Engineer: What surface does this nanobody cover on its target, a gamma-glutamylcyclotransferase family protein?

Target: MSELDCVFVYGTLMSGFDHPMSRRLAAGADLVGPASCRGRLYRVAHYPGLLHSDDAADVVHGELYRLRNVAELMAALDDYESIGPGFEPPTLYLREVVPVTLADGRVQQAWTYIYNRPVDEAKRIVSGKFLEK

Starting nanobody: QVQLVESGGGSVQAGGSLRLSCAASGSIFSTLDMGWYRQAPGKQRELVAAIDRYGGEFYADFVKGRFTISRDNAKNTVYLQMNSLKPEDTAVYYCKAEDPGKRGPGDEYEYWGQGTQVTVSS

This is the structural model for those sequences.
Amino acid sequence: MSELDCVFVYGTLMSGFDHPMSRRLAAGADLVGPASCRGRLYRVAHYPGLLHSDDAADVVHGELYRLRNVAELMAALDDYESIGPGFEPPTLYLREVVPVTLADGRVQQAWTYIYNRPVDEAKRIVSGKFLEK
Amino acid sequence: QVQLVESGGGSVQAGGSLRLSCAASGSIFSTLDMGWYRQAPGKQRELVAAIDRYGGEFYADFVKGRFTISRDNAKNTVYLQMNSLKPEDTAVYYCKAEDPGKRGPGDEYEYWGQGTQVTVSS
Repeated sequence: MSELDCVFVYGTLMSGFDHPMSRRLAAGADLVGPASCRGRLYRVAHYPGLLHSDDAADVVHGELYRLRNVAELMAALDDYESIGPGFEPPTLYLREVVPVTLADGRVQQAWTYIYNRPVDEAKRIVSGKFLEK
Repeated sequence: QVQLVESGGGSVQAGGSLRLSCAASGSIFSTLDMGWYRQAPGKQRELVAAIDRYGGEFYADFVKGRFTISRDNAKNTVYLQMNSLKPEDTAVYYCKAEDPGKRGPGDEYEYWGQGTQVTVSS
């Protein structure tokens, strides 16, 4: 991949979430649509964490964005996720590439933020949907 | 090192209002993620509201619409305006700060106040 311009968001950056950074993402990117990836979702605090999973039944639902200015907007998203200058490793999240599945079944490689701390299994969001009713 | 002091708790009749304050010291306040949690007897501590360093506000479903969190970076203070209080809001309310620059294992990045009692009588 020469330059990956897609990001998968599953929490406070989603379009349905009222936050300055979700608005900045929406202003700097095109919402491709709903998407899902393999993984397990946990409530950490007011924000969720995504962990990898090898279990086909483990699905996390979110949104795929295509960034217009990748370098600028990825740097801002990284800072929001506490990655990069001023944040000492190991950081709260790691930015990783994962395959995501779009509503039409297409698979797209995308950046996402993988939670990098222990989780409480009792706080698992089994639906995989952070913004559920 | 962050120190947090809550105030503004007390007793109020159902339907009343209280404003909680949490004064922070010992760090650059504008870089902290702040929140209010509560714990009723026999229950687990639960999130009430949070406000991050970007000004994003977060509310638990049970308090949405009745409570408003805000911060004043000039006064190093976070507030919780609590309106339309119900007896089930009776709890000790705790201020929390997170320092996003110190989130490594074993680092002290999460700080709690001593709590302030809120009692809502019917």

Analyst: Mostly loops and a few helical positions, rich in histidines and aromatic rings. At the start, CDR2 lies against the target's His19, His46 and Tyr80, while CDR3 reaches its Phe87 and Arg117. Numbering is sequential along each chain, with no antibody scheme. All structures here are predicted, and every outcome reflects a computed interface score, not a measurement.

Engineer: How does the candidate R53Q/Y54N/G56D, all in CDR2, fare?

Analyst: Arg53 hydrogen-bonds to the backbone of target Asp79. Tyr54 rests against the target's Met21 and Tyr80 and bonds to Asp79 and the Tyr80 backbone, while Gly56 grazes target His19 and Pro20. The candidate scores far below the starting design. It cannot be placed reliably on the target. Losing the tyrosine ring may matter, but the edits cannot be judged separately.

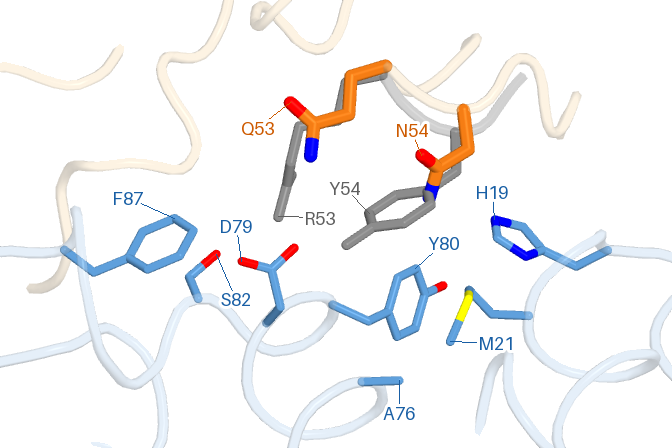
Y54N and R53Q laid onto the earlier pose, with old side chains gray, new ones orange, and target residues, including Met21, Asp79 and Tyr80, blue. Each close-up shows one of several predicted models, with close polar atoms joined by dashes; the text follows the consensus of the predictions, so the two can differ.

Engineer: What about F58D/R103G/G104E?

Analyst: Phe58 in CDR2 sits against the target's Thr12, Phe17, His19 and His46. In CDR3, Arg103 and Gly104 only brush target Pro90, with Arg103 also near target Arg117. This also scores far below the start, and its position is too uncertain to read contacts. A carboxylate probably replaces a ring poorly on that aromatic patch, though the CDR3 edits may contribute.

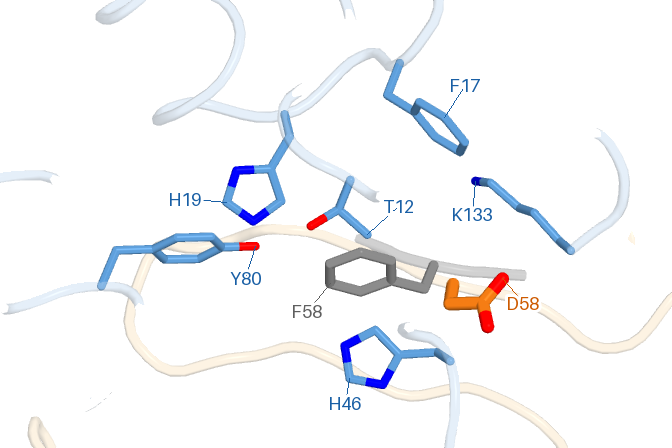
F58D beside target Thr12, Phe17, His19 and His46.

Engineer: And P100K?

Analyst: Pro100 in CDR3 touches target Phe87. The lysine candidate scores above the start and becomes the running best. Lys100 lies against the target's Tyr47 and Leu92, suggesting that its long hydrocarbon stem reaches a surface that proline cannot.

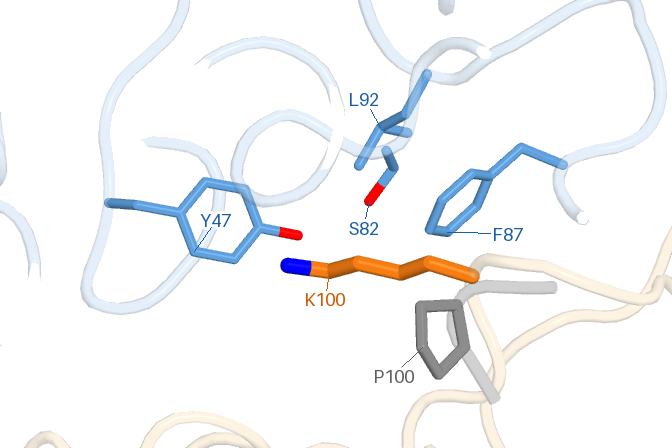
P100K with target Tyr47, Phe87 and Leu92.

Engineer: With Lys100 carried forward, what does D52W do?

Analyst: Asp52 in CDR2 touches target His19 and hydrogen-bonds to it. Tryptophan scores far below the running best. It contacts the target's Thr12, Phe17, His19 and His46 and bonds to Tyr80, but the nanobody shifts, and its Arg53 and Tyr54 lose bonds to the target backbone. The new contacts apparently cannot repay the loss of aspartate and the disturbance to its neighbours.

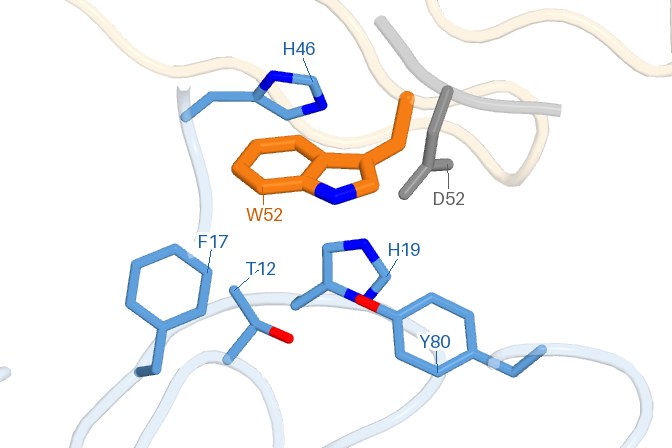
D52W among target Phe17, His19, His46 and Tyr80.

Engineer: What happens with D52T?

Analyst: Threonine replaces the same partner of target His19 and scores below the running best. It still bonds to His19 and touches target His46, while the binder's Tyr54 and Arg103 lose bonds to the target backbone. A hydrogen bond alone therefore seems insufficient, and aspartate's charge or geometry may matter beside the histidine.

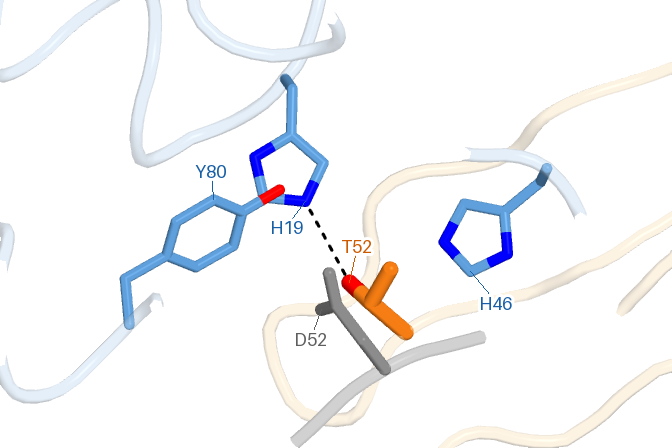
D52T near target His19, His46 and Tyr80.

Engineer: How does K100I compare?

Analyst: Lys100 leans on target Tyr47 and Leu92, and with isoleucine the design scores below the running best. Ile100 only skims the target's Ser82 and Phe87. Binder Glu98 loses its bond to target Tyr47, as does binder Arg103 to the target's Glu88 backbone. Reach seems more useful here than hydrophobicity alone.

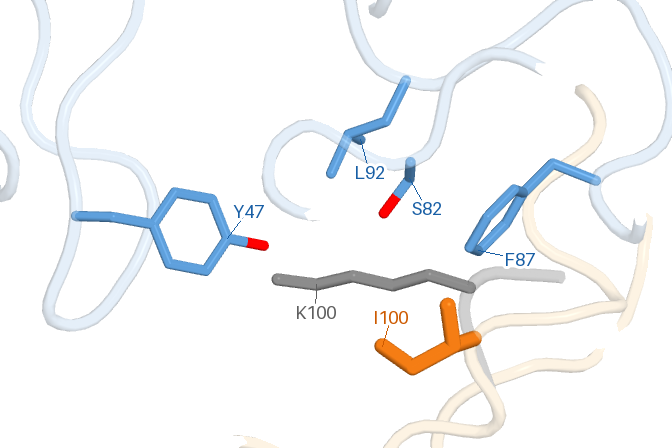
K100I with target Tyr47, Ser82, Phe87 and Leu92.

Engineer: And D52I?

Analyst: This exchanges the aspartate bonded to target His19 for a hydrocarbon, and it scores below the running best. Ile52 meets the target's His46 and Tyr80, but its side chain cannot hydrogen-bond, and binder Arg53 and Arg103 lose bonds to the target backbone. Nonpolar contact appears a poor substitute for the carboxylate.

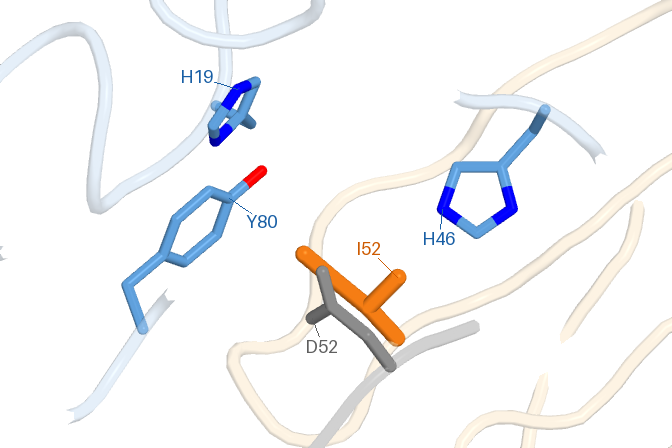
D52I beside target His19, His46 and Tyr80.

Engineer: What does K102G change in CDR3?

Analyst: Lys102 has only a glancing contact with target Glu88. The candidate scores about level with the running best, so lysine stays. Glycine makes no lasting contact, and there was probably little to lose in this pose.

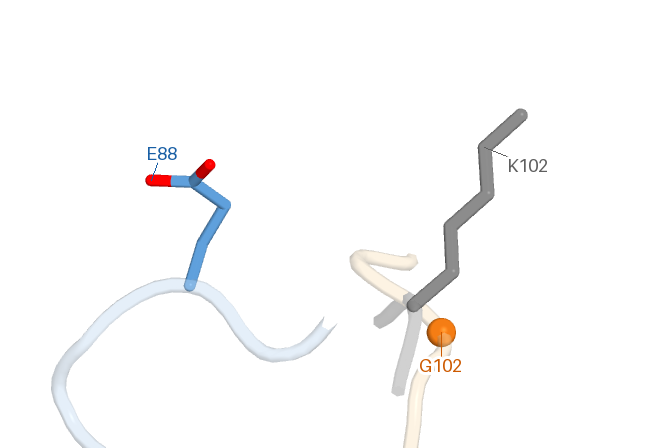
K102G near target Glu88.

Engineer: And next door, G101S?

Analyst: Gly101 bonds to target Glu88, backbone to backbone. The score hardly moves, and the edit is not kept. Serine preserves that bond and adds contact with target Phe87, while binder Arg103 loses its bond to the Glu88 backbone. Gain and loss may cancel.

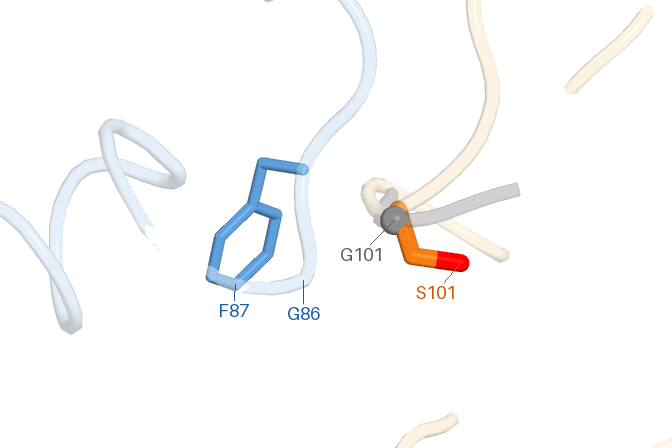
G101S beside target Gly86 and Phe87.

Engineer: How about K102Y?

Analyst: A ring replaces the lysine that grazes target Glu88, and the design scores about the same as the running best, which stands. Tyr102 finds no stable partner. Together with the glycine result, this suggests that the side chain matters little at this stage.

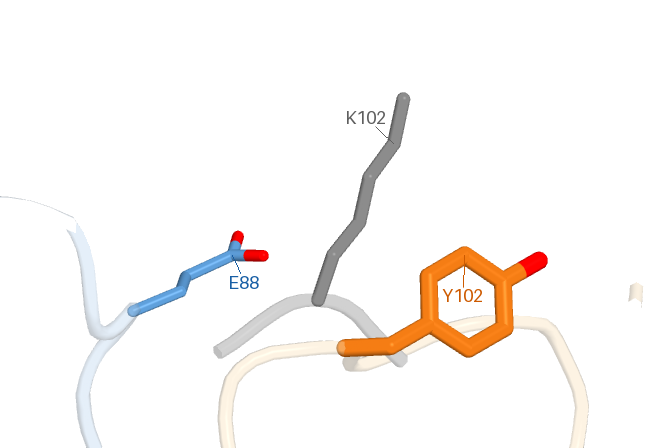
K102Y near target Glu88.

Engineer: What comes of Y109W?

Analyst: Tyr109 in CDR3 lies against the target's Leu92 and Arg117. Tryptophan scores on a par with the running best and is not adopted. It retains only the Arg117 contact, so the larger ring seems to offer nothing extra.

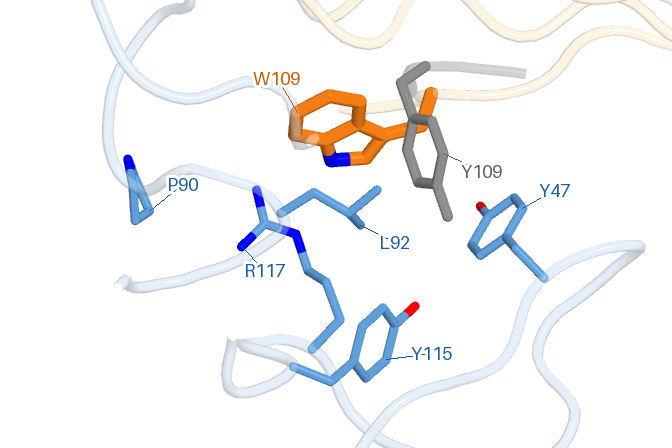
Y109W with target Leu92 and Arg117.

Engineer: And Y109R?

Analyst: This removes the ring touching target Leu92 and Arg117. Again the score is essentially unchanged, and tyrosine stays. Arg109 puts its positive charge near that of Arg117, which would ordinarily be unfavorable. The contacts do not explain the tolerance.

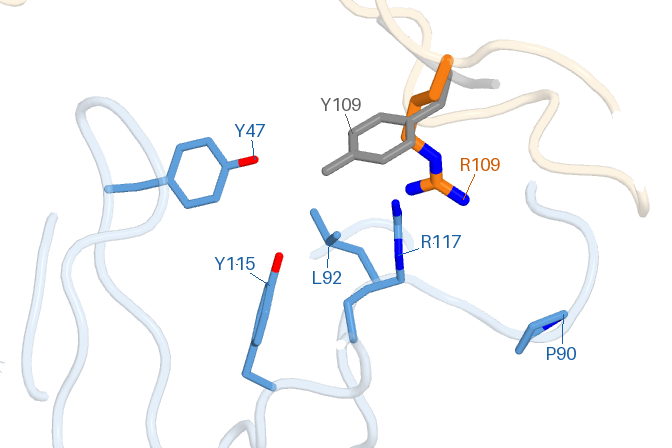
Y109R with target Leu92 and Arg117.

Engineer: Back in CDR2, how does G56W fare?

Analyst: Gly56 just brushes the target's His19 and Pro20. This candidate scores above the running best and takes its place. Trp56 covers target Thr12, Phe17, His19 and His46. The nanobody settles differently: its Tyr54 gains contact with target His19 and Pro20, and its framework Leu47 with target Ala45, while its Arg53 and Tyr54 give up their bonds to target Asp79. A broad ring probably suits this aromatic patch. Tryptophan at binder position 52 reaches the same residues, but from position 56 it does so without sacrificing Asp52.

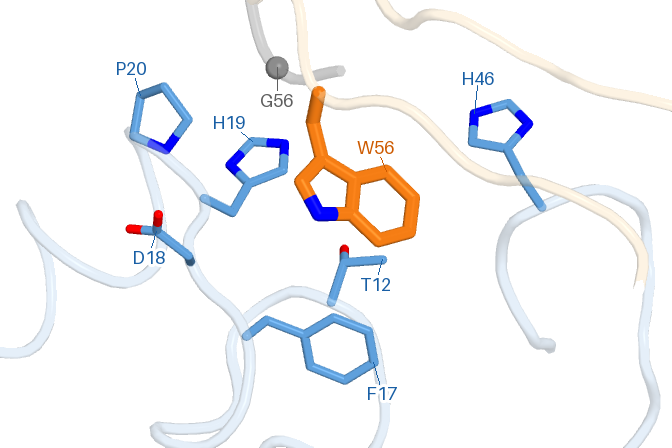
G56W among target Thr12, Phe17, His19 and His46.

Engineer: On top of P100K and G56W, what does M34I/E57T/E110D do?

Analyst: Met34 in CDR1, Glu57 in CDR2 and Glu110 in CDR3 have no persistent contact with the target. The trio scores above the running best, and all are carried forward. The new residues make no persistent contact either, so the interface does not explain the gain. An effect on loop shape or charge is possible, but no single edit can be credited.

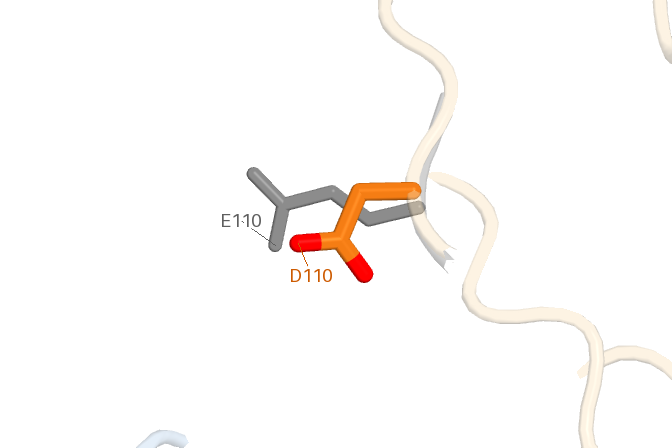
E110D, with no target residue close enough to draw.

Engineer: What about D52S in this design?

Analyst: Asp52 still hydrogen-bonds to target His19. With serine, the candidate scores far below the running best. Ser52 hardly reaches His19, and binder Lys100 loses contact with target Leu92. Large, branched and small replacements all score below aspartate, which points to the carboxylate itself.

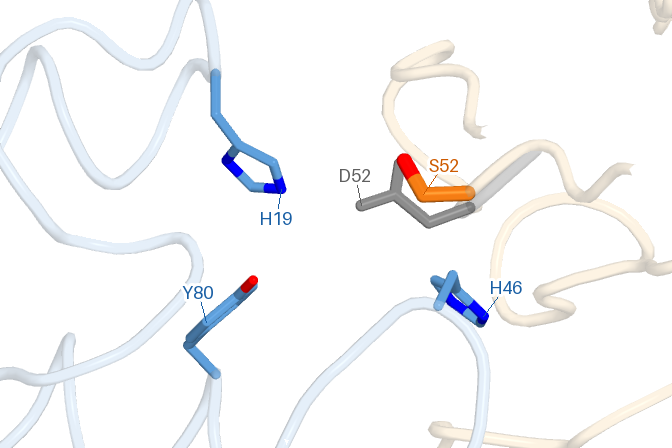
D52S near target His19, His46 and Tyr80.

Engineer: How does E98I/K100Y/Y109W compare?

Analyst: In CDR3, Glu98 touches and hydrogen-bonds to target Tyr47. Lys100 contacts target Leu92 and bonds through its backbone to target Ser82, while Tyr109 meets target Leu92 and Arg117. The combination scores far below the running best. Ile98 and Tyr100 both touch Tyr47, and Trp109 spreads over the target's Ser82, Thr91, Leu92 and Arg117. However, both hydrogen bonds disappear, along with binder Lys102's bond to the target's Pro85 backbone. Those polar losses may outweigh the added packing. Y109W alone is neutral in an earlier design, which casts suspicion on the other edits without settling the matter.

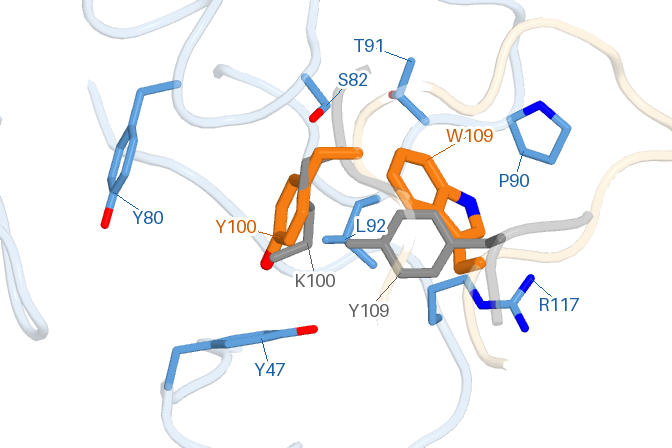
Y109W and K100Y with target Tyr47, Ser82, Leu92 and Arg117.

Engineer: And D33Q, in CDR1?

Analyst: Asp33 sits against target His46 and hydrogen-bonds to it. Glutamine scores far below the running best. It keeps the contact but loses the bond, and the contacts of binder Arg53, Trp56 and Lys102 change too. This histidine also seems to prefer a short, acidic partner.

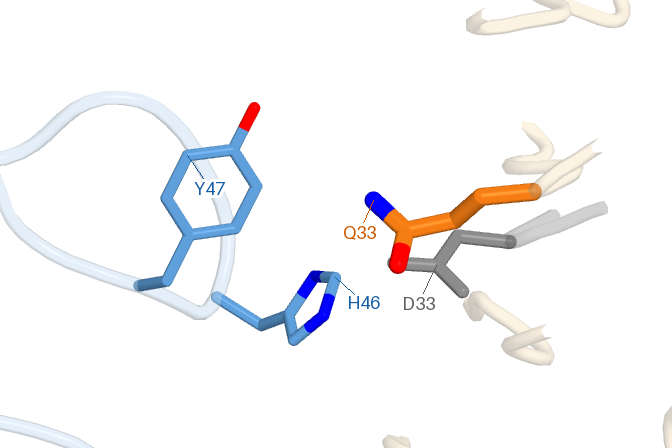
D33Q beside target His46 and Tyr47.

Engineer: What happens with R53S/E98Q/P105I?

Analyst: Arg53 rests on target Tyr80 and bonds to its backbone, Glu98 bonds to target Tyr47, and Pro105 in CDR3 touches target Glu88. The result scores far below the running best. Gln98 still bonds to Tyr47, but Ser53 and Ile105 lose hold of the target, and binder Lys102 and Arg103 lose bonds to its backbone. Loosening both loops together is a plausible cause, though each edit's share is unknown.

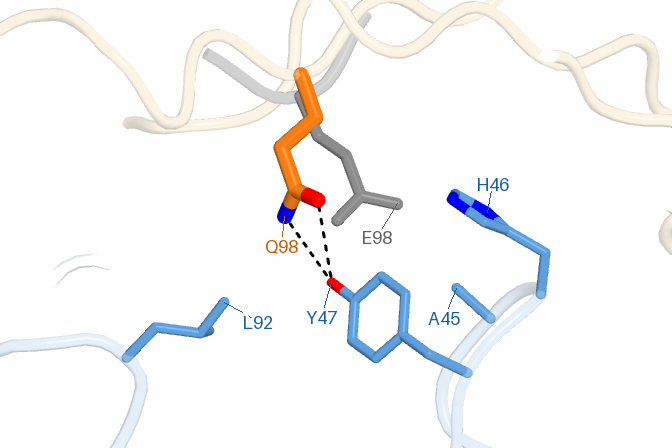
E98Q with target His46, Tyr47 and Leu92.

Engineer: Which design is best overall?

Analyst: The one carrying M34I/G56W/E57T/P100K/E110D. It scores far above the start, and its interface is predicted with confidence.

Its sequence: QVQLVESGGGSVQAGGSLRLSCAASGSIFSTLDIGWYRQAPGKQRELVAAIDRYGWTFYADFVKGRFTISRDNAKNTVYLQMNSLKPEDTAVYYCKAEDKGKRGPGDEYDYWGQGTQVTVSS

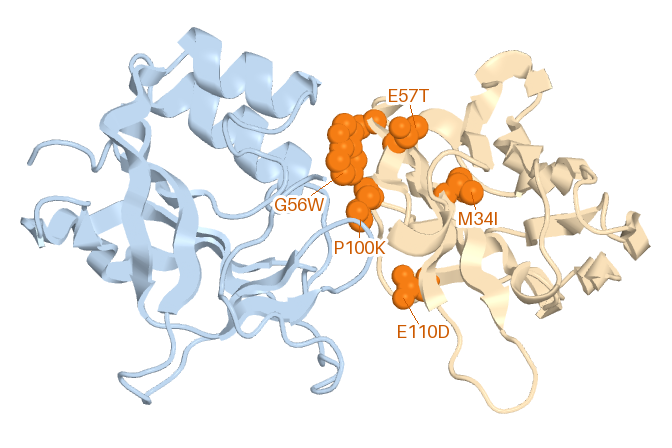
The whole final complex, with the target pale blue, the binder pale orange and side chains that differ from the start as orange spheres.

Engineer: So what does this target want from a binder?

Analyst: The predictions favor short acidic side chains facing its histidines: binder Asp52 at target His19, and binder Asp33 at target His46. Around them they favor aromatic cover, with Trp56 over the target's Thr12, Phe17 and both histidines. The best design also keeps Tyr54 against target Met21 and Tyr80, Arg53 against Tyr80, and Phe58 against His46, although those binder positions are only ever edited in groups.

In CDR3, the predictions favor a long, flexible lysine at position 100 near target Leu92, over proline or isoleucine. The modelled interface also has Glu98 bonded to target Tyr47, and Lys102 and Arg103 bonded to the backbone of the target loop from Pro85 to Pro90. Binder positions 101, 102 and 109 tolerate the single edits tried, though those precede the shift that comes with Trp56.

The predictions argue against replacing either histidine-facing aspartate, trading hydrogen bonds for bulk, or stripping several contacting side chains at once. They favor adding a large ring where it reaches the aromatic patch and leaves those aspartates in place.